Editing an antibody Fv against a bacterial transcriptional regulator

The target is a bacterial transcriptional regulator, or possibly one domain of it: MGKSLDRLKELAAGRMSSWHEEAEWYRQNSGWLKYSSKIAFHILCVLDEKDISQKELALRMGVSPQYVSKIVKGKENLSLETIWKIEQALDITLFSVNRNMQ

The starting design, with its heavy chain (HC) and light chain (LC) each numbered sequentially: VH: QVQLVQSGAEVRKPGASVKVSCKASGDTDDDFIISWVRQAPGQGLEWMGGIIVVRGYANYAQAFQGRVTITANESTSTAYMELSSLRSEDTAIYYCARRLIGRRSGDYWGAGTLVTVSS VL: DIQMTQSPSTLSASIGDRVTITCRASEGISKYLAWYQQKPGKAPKLLIYKASNLASGAPSRFSGSGSGTDFTLTISSLQPDDFATYYCQQDNPMIFTFGGGTKLEIK

Predicted structure:
Amino acid sequence: MGKSLDRLKELAAGRMSSWHEEAEWYRQNSGWLKYSSKIAFHILCVLDEKDISQKELALRMGVSPQYVSKIVKGKENLSLETIWKIEQALDITLFSVNRNMQ
Amino acid sequence: QVQLVQSGAEVRKPGASVKVSCKASGDTDDDFIISWVRQAPGQGLEWMGGIIVVRGYANYAQAFQGRVTITANESTSTAYMELSSLRSEDTAIYYCARRLIGRRSGDYWGAGTLVTVSS
Amino acid sequence: DIQMTQSPSTLSASIGDRVTITCRASEGISKYLAWYQQKPGKAPKLLIYKASNLASGAPSRFSGSGSGTDFTLTISSLQPDDFATYYCQQDNPMIFTFGGGTKLEIK
Repeated sequence: MGKSLDRLKELAAGRMSSWHEEAEWYRQNSGWLKYSSKIAFHILCVLDEKDISQKELALRMGVSPQYVSKIVKGKENLSLETIWKIEQALDITLFSVNRNMQ
Repeated sequence: QVQLVQSGAEVRKPGASVKVSCKASGDTDDDFIISWVRQAPGQGLEWMGGIIVVRGYANYAQAFQGRVTITANESTSTAYMELSSLRSEDTAIYYCARRLIGRRSGDYWGAGTLVTVSS
Repeated sequence: DIQMTQSPSTLSASIGDRVTITCRASEGISKYLAWYQQKPGKAPKLLIYKASNLASGAPSRFSGSGSGTDFTLTISSLQPDDFATYYCQQDNPMIFTFGGGTKLEIK
């Protein structure tokens, strides 16, 4: 729940949304948000392929259904531990490290 | 129970745009896709595009790319389809359909929205 | 976009007949294929998903088979309620392209 959650809380708690400030936050974070989005989409495809509901995924992971809902929206900064739990729950690979290729 | 409520019939002139809404009323824990499918008189079903509502991710059939825009408001469970640069060939019934992601319990279809394009 | 080609476009059959309708995808789509039934003036109804799974509420006389590019819908013993138009559809979260339809008529 690192700096991106704290930033979102700051925007919500302290002032009405500024279009410029909100847009700037998304621009600054677009790099990893792109990965979160791709992972979320892949999870949804796997759930559909295997006939697994989000409630069932939450049960397998030992988390709330609301947390799974946040994951599949594609805007969460997923920890490596969370990624691993999803991989185990769905019997898939979401993360690999590519070695530098010459 | 889930119901799909579509906006009412529309009449438009060539060159105009039309926007049809589809509200998924009813409670569901699963995420879903809203698809837009049209059927011209005496013709087959034609998928236009769809949106994964939880993500706001839309994808379009190639034939409609550039003319159709599909959006969703997750908080109201409502999807919208806007078709621009209308022609008489766009006269059709426009359906929305809800498809669950994950466990299938069957599809739900709206009753359709008649869009008539005439001079 | 892929193309979904159904055959035949029109089929005449008698009550009690075994009926087979085919669908070919222009590219491999694994098992991501659905079959729909539509009667005049009504929205389509899902019969089969993932090529072979019977949808809730669909009669057991309907079955589906195939994977990759070639798919088949079979009605084991045609009933009066089965005279309708049938559509195959590529069915994954990204794309839902329909075939051209097969009209099943009473002989």

All structures and binding effects here are computed, and none has been measured.

1. In CDR-H3, HC I101 rests against target L44, and the backbone of HC G102 hydrogen-bonds to target D48. Suppose HC I101->W and HC G102->N were present. Would the Fv become a poorer binder? Yes, a far poorer one in the prediction, with no reliable placement on the target. Tryptophan may be too bulky here, or the loop may need glycine's flexibility.

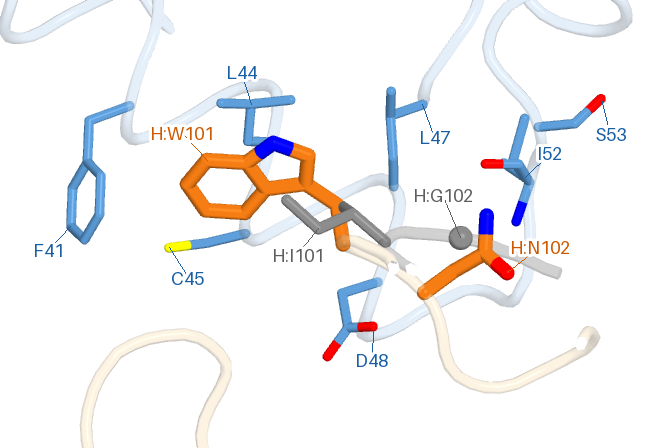
HC I101->W and G102->N overlaid on the earlier pose near target L44 and D48, with old side chains gray, new ones orange and target residues blue, as in all close-ups. Here and below, any dashes link polar atoms that lie close in one sampled model; the discussion ignores those that don't recur across predictions.

2. HC R99 forms a salt bridge with target D48, while LC P93 lies against target C45 and D48. What do HC R99->E and LC P93->L do to binding? They are predicted to impair it severely, and no dependable pose emerges. The charge reversal is the likelier cause, since it puts one carboxylate near another.

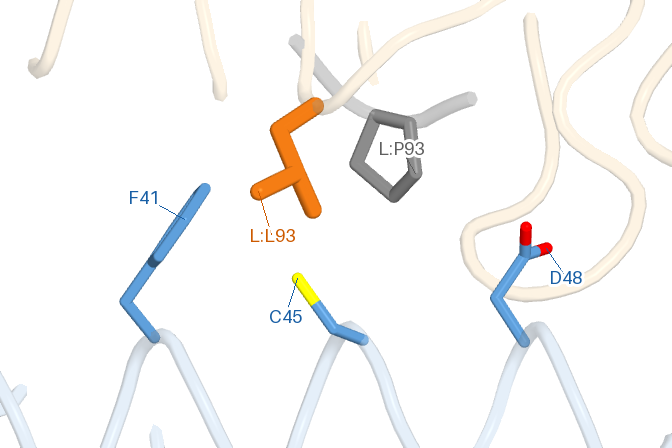
LC P93->L overlaid on the earlier pose, with target F41, C45 and D48.

3. HC R103, unlike the salt-bridging HC R99, has no lasting contact with the target. How is binding affected by HC R99->P and HC R103->P? Very negatively, the model predicts, and the docking becomes uncertain. Proline cannot pair with target D48, and two prolines could also distort CDR-H3.

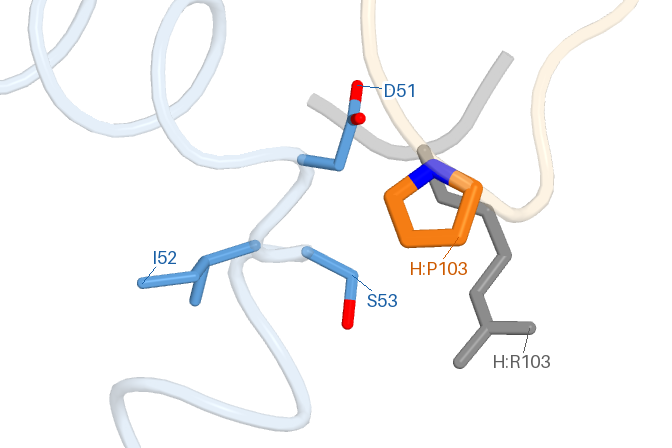
HC R103->P overlaid on the earlier pose, with target D51, I52 and S53.

4. HC D30, in CDR-H1, only grazes target S53. Would HC D30->A tighten or loosen the grip on the target? Loosen it greatly, by computation, leaving no trustworthy pose. So faint a contact does not explain the loss, though the aspartate might help shape its loop.

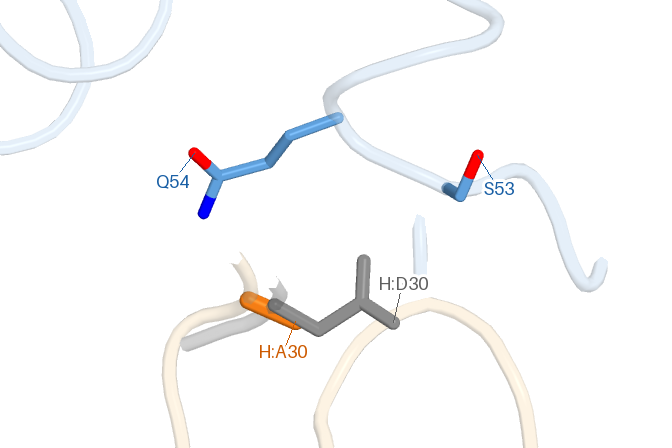
HC D30->A, with target S53 and Q54.

5. HC I52 and LC M94 both press on target F41, and LC Y32 touches and hydrogen-bonds to target E49. Does the mutant with HC I52->L, LC Y32->F and LC M94->I hold on more tightly? Seemingly not; its predicted grip is much looser and its position unresolved. The edits look conservative, but together they remove a hydrogen-bonding hydroxyl and change the branching around target F41, where exact shape may matter.

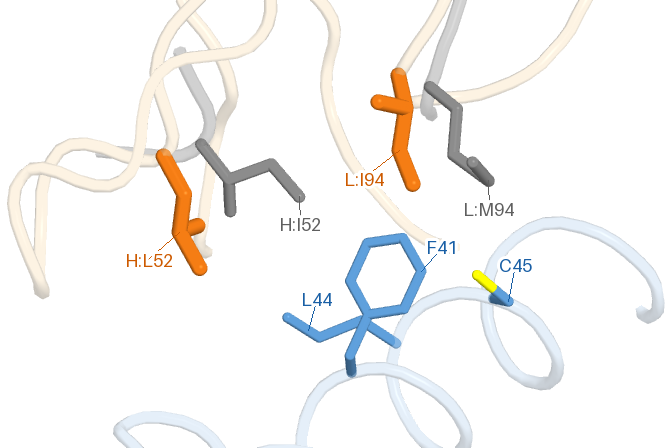
HC I52->L and LC M94->I overlaid on the earlier pose, with target F41, L44 and C45.

6. HC G102 offers its backbone to target D48, and LC N53 just brushes target D51. Do HC G102->N and LC N53->Y strengthen, weaken or preserve binding? They weaken it sharply, by this estimate, and yield no convincing complex. Both mutants carrying HC N102 fare badly, suggesting little room for a side chain there, although neither tests it alone.

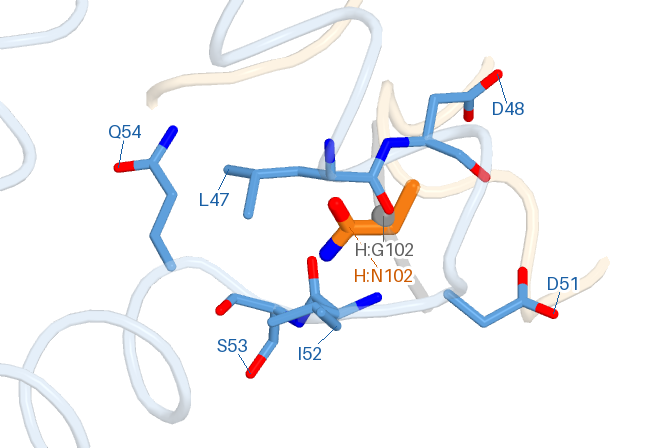
HC G102->N overlaid on the earlier pose, with target L47, D48 and D51.

7. HC R55, in CDR-H2, hydrogen-bonds to target S37 and lies against target S37, F41, L44 and K73. HC L100 and framework residue LC Y49 skim target D48 and D51, respectively. Suppose HC R55->P, HC L100->V and LC Y49->T were present. Would the Fv bind more poorly? Yes, much more poorly, the prediction says, with no secure pose. Proline may bend CDR-H2 and cover too little of this patch, but the other edits could contribute.

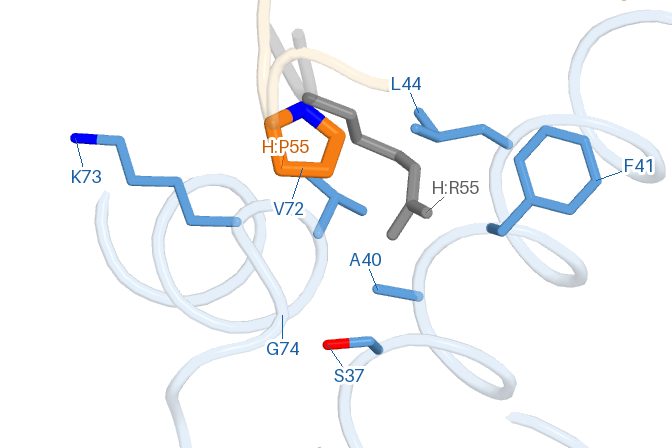
HC R55->P, with target S37, F41, L44 and K73.

8. HC Y57 leans on target F41, and HC L100 grazes target D48. LC K50 forms a salt bridge with target D51, touches target E49 and hydrogen-bonds to the target backbone at D48 and E49. What do HC Y57->R, HC L100->M and LC K50->E do to binding? They impair predicted binding heavily, and the pose becomes unreliable. Glutamate is probably repelled by this acidic stretch, and losing the aromatic ring beside target F41 may add to the cost.

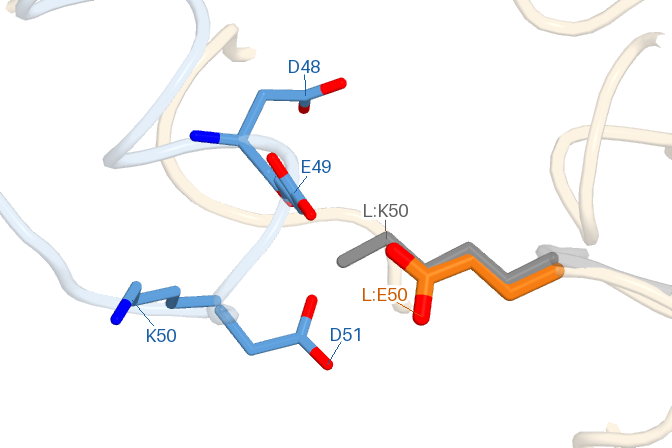
LC K50->E overlaid on the earlier pose, with target D48, E49 and D51.

9. HC D31 hydrogen-bonds to target Q54, and HC R99 pairs with target D48. How is binding affected by HC D31->S and HC R99->S? Negatively, and by a wide computed margin, with no clear docking. Serine is short and uncharged, so it probably replaces neither interaction.

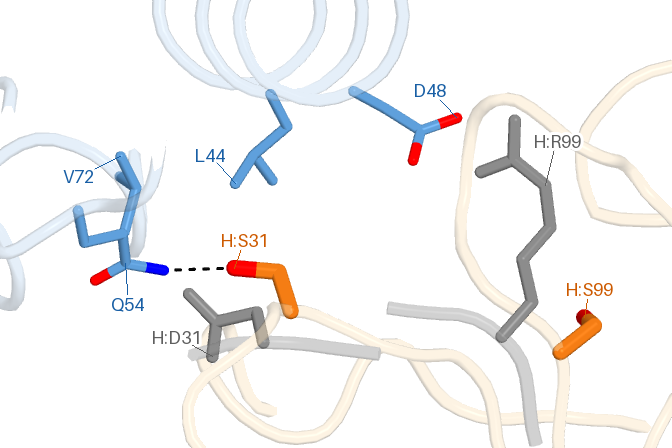
HC D31->S and R99->S, with target D48 and Q54.

10. HC V54 sits against target K73, and HC I101 against target L44. Would HC V54->W and HC I101->F tighten or loosen the grip? Loosen it, in the model, though less drastically than the preceding mutants. The pose is again uncertain. Aromatic rings may crowd places that suit compact, branched side chains.

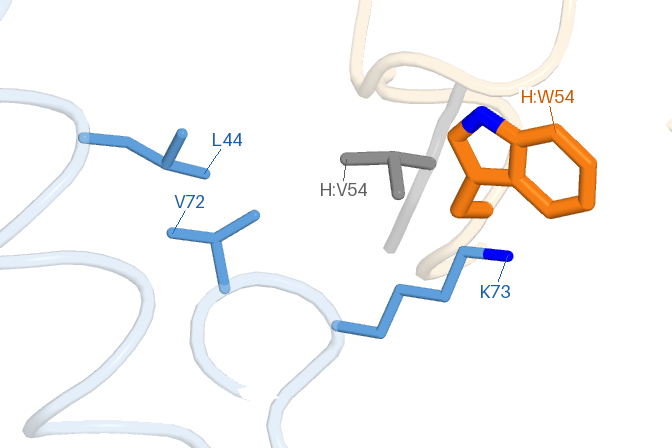
HC V54->W, with target L44, V72 and K73.

11. HC D31 bonds to target Q54, HC I101 meets target L44, and LC P93 contacts target C45 and D48. Does the mutant with HC D31->Y, HC I101->L and LC P93->G hold on more tightly? Seemingly not; the modelled grip loosens greatly, and no credible pose is found. Tyrosine may disrupt the hydrogen bond, leucine may fit differently, and glycine offers no side chain to pack.

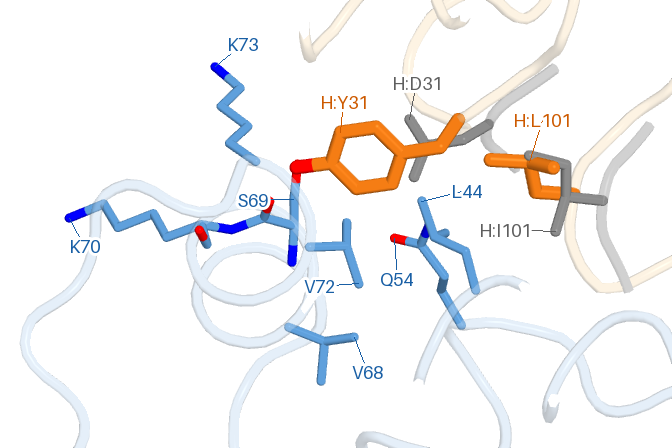
HC D31->Y and I101->L overlaid on the earlier pose, with target L44, Q54 and K73.

12. HC D30 makes only its glancing contact with target S53. Does HC D30->G strengthen, weaken or preserve binding? It weakens binding considerably, by this estimate, and leaves the placement in doubt. Alanine and glycine each do harm as lone edits, so the aspartate appears important for a reason its contacts do not reveal.

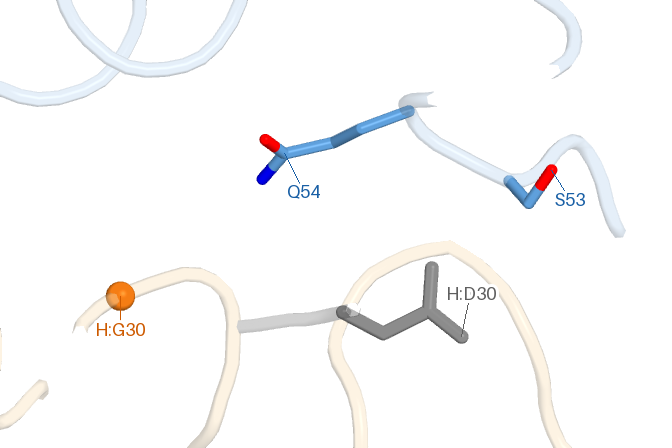
HC D30->G overlaid on the earlier pose, with target S53 and Q54.

13. HC R55 hydrogen-bonds to target S37 while lying across target F41, L44 and K73. Suppose HC R55->L were present. Would the Fv become a poorer binder? No, a better one by prediction, and this mutant becomes the best design so far. The leucine gives up the hydrogen bonds and nestles against target A40, F41, L44 and K73. Elsewhere, LC K50 gains packing on target D51, and LC Y32 loses its hydrogen bond to target E49. Leucine probably suits this largely hydrophobic patch, removing a positive charge near target K73 without proline's backbone constraint.

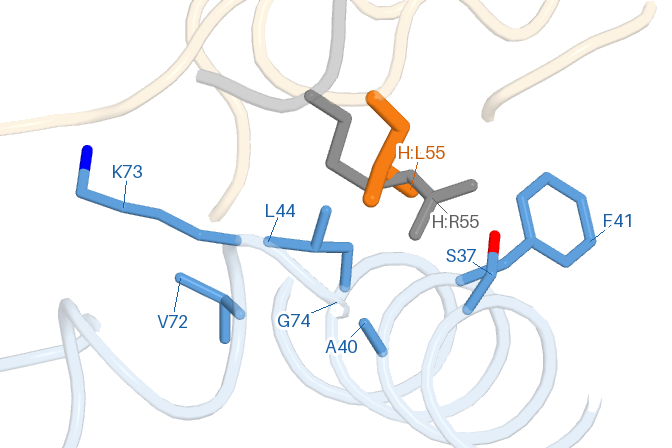
HC R55->L, with target S37, A40, F41, L44 and K73.

14. With HC L55 carried forward, HC L100 still grazes target D48, and LC P93 contacts target C45 and D48. What do HC L100->T and LC P93->L do to binding? They enhance it, according to the model, and both join the best design so far. Each new residue keeps its predecessor's partners, while LC K50 loses its packing on target D51, so the contacts hardly explain the gain. Leucine may fill the space better. Its earlier poor showing came alongside HC R99->E, which now looks more suspect.

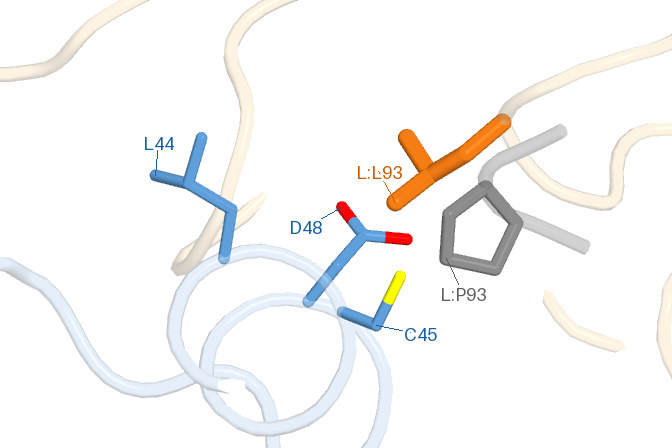
LC P93->L, with target L44, C45 and D48.

15. In the best design so far, HC Y57 rests on target F41 and hydrogen-bonds to target S37. HC R104 brushes target D51, and HC F32 has no persistent target contact. How is binding affected by HC F32->V, HC Y57->I and HC R104->H? Negatively, the prediction indicates. HC I57 merely skims target S37, while HC V32 and H104 contact the target much as their predecessors did. Losing the tyrosine's ring and hydroxyl is the most visible cost and a plausible cause.

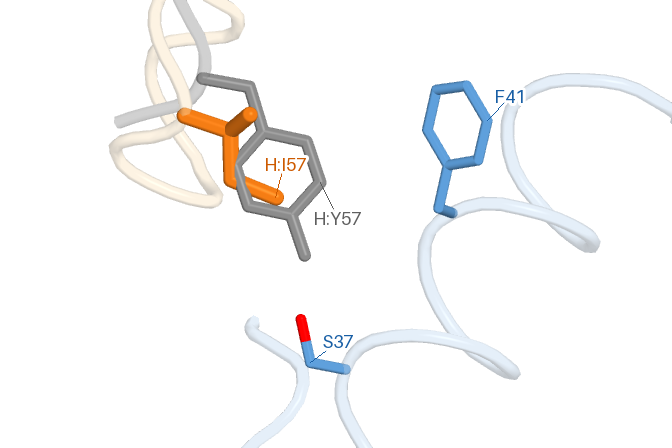
HC Y57->I, with target S37 and F41.

16. HC R103 now lies against target S53, HC R104 grazes target D51, and LC M94 presses on target F41. Would HC R103->S, HC R104->H and LC M94->L tighten or loosen the grip? Loosen it, as computed. HC S103 and LC L94 make no lasting contact, and HC H104 only brushes target D48 and D51. A new salt bridge from LC K31 to target E49 apparently cannot offset the lost packing and reduced positive charge.

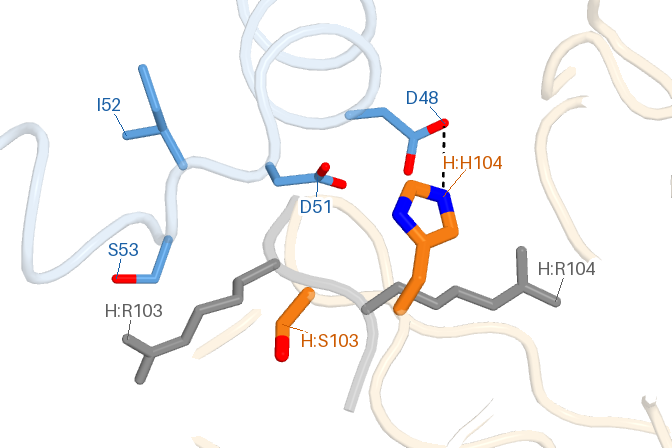
HC R103->S and R104->H, with target D48, D51 and S53.

17. LC Y32 by now only skims target E49, and neither HC D107 nor LC N92 contacts the target consistently. Does the mutant with HC D107->S, LC Y32->N and LC N92->S hold on more tightly? Seemingly yes, by prediction, and it becomes the best design so far. Of the new residues, only LC S92 even grazes the target, at D48. Elsewhere, HC R104 gains a hydrogen bond to the backbone of target D48, HC I101 packs against that aspartate, and framework residue HC E74 forms a salt bridge with target K73. LC K50 loses its backbone bond to target D48 and its packing on target E49. The benefit seems indirect, perhaps because removing a negative charge lets CDR-H3 settle against the acidic surface.

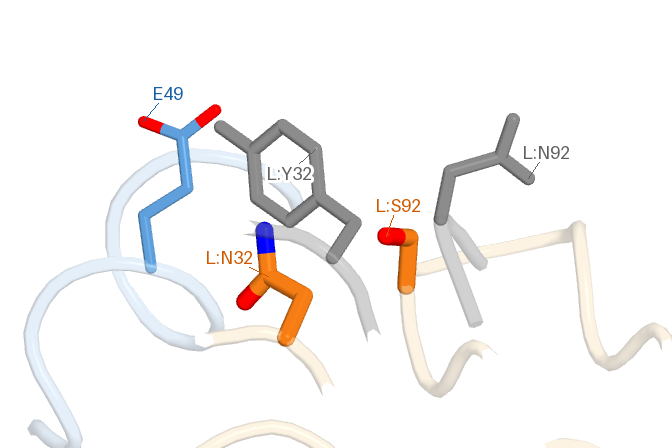
LC Y32->N and N92->S, with target E49.

18. With those edits retained, HC R99 and R104 both form salt bridges with target D48. HC R104 also packs on it and bonds to its backbone, while HC I101 touches target L44 and D48. Do HC R99->V, HC I101->T and HC R104->Y strengthen, weaken or preserve binding? They weaken it drastically, by this estimate, and no reliable pose remains. Removing both arginines probably leaves target D48 without its charge partners, and threonine is a more polar neighbor for target L44.

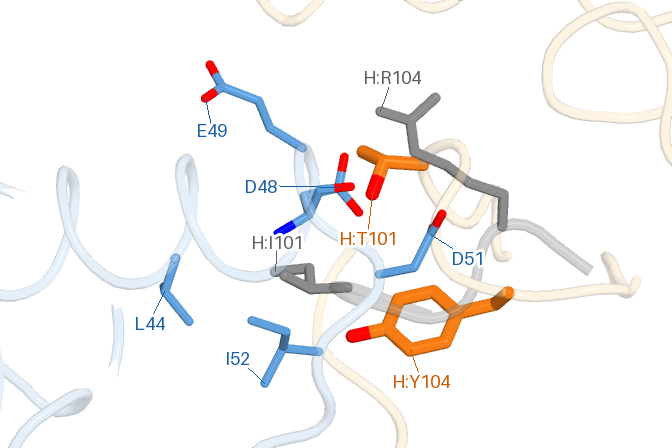
HC R104->Y and I101->T overlaid on the earlier pose, with target L44, D48 and D51.

The best design overall is mutant 17, carrying HC R55->L, L100->T and D107->S with LC Y32->N, N92->S and P93->L. It is predicted to bind far better than the start, though its modelled interface is only moderately certain.

Its sequence is: VH: QVQLVQSGAEVRKPGASVKVSCKASGDTDDDFIISWVRQAPGQGLEWMGGIIVVLGYANYAQAFQGRVTITANESTSTAYMELSSLRSEDTAIYYCARRTIGRRSGSYWGAGTLVTVSS VL: DIQMTQSPSTLSASIGDRVTITCRASEGISKNLAWYQQKPGKAPKLLIYKASNLASGAPSRFSGSGSGTDFTLTISSLQPDDFATYYCQQDSLMIFTFGGGTKLEIK

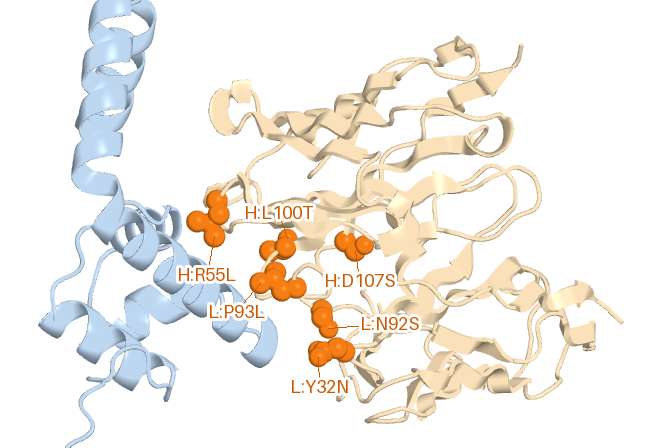
The whole final complex, with the target pale blue, the binder pale orange and side chains that differ from the start as orange spheres.

The predictions favor nonpolar side chains over the target's helical patch of A40, F41, L44 and C45. Leucine at HC 55 is the only improvement shown by a lone edit. HC I52, HC Y57 and LC M94 join it around target F41, while HC I101 and LC L93 cover target L44. On the acidic stretch, the predictions favor positive charge, with HC R99 and R104 at target D48 and LC K50 at target D51, supported by the backbone of HC G102. At the edges, HC D30 and D31 hydrogen-bond to target Q54, and HC V54 and E74 meet target K73.

The predictions argue most directly against trimming HC D30. From combined edits, and so less certainly, they also disfavor losing the positive charges facing target D48 and D51, placing aromatics at HC 54 or 101, adding a side chain at HC 102, introducing prolines into the heavy-chain loops, and replacing HC Y57 or LC M94.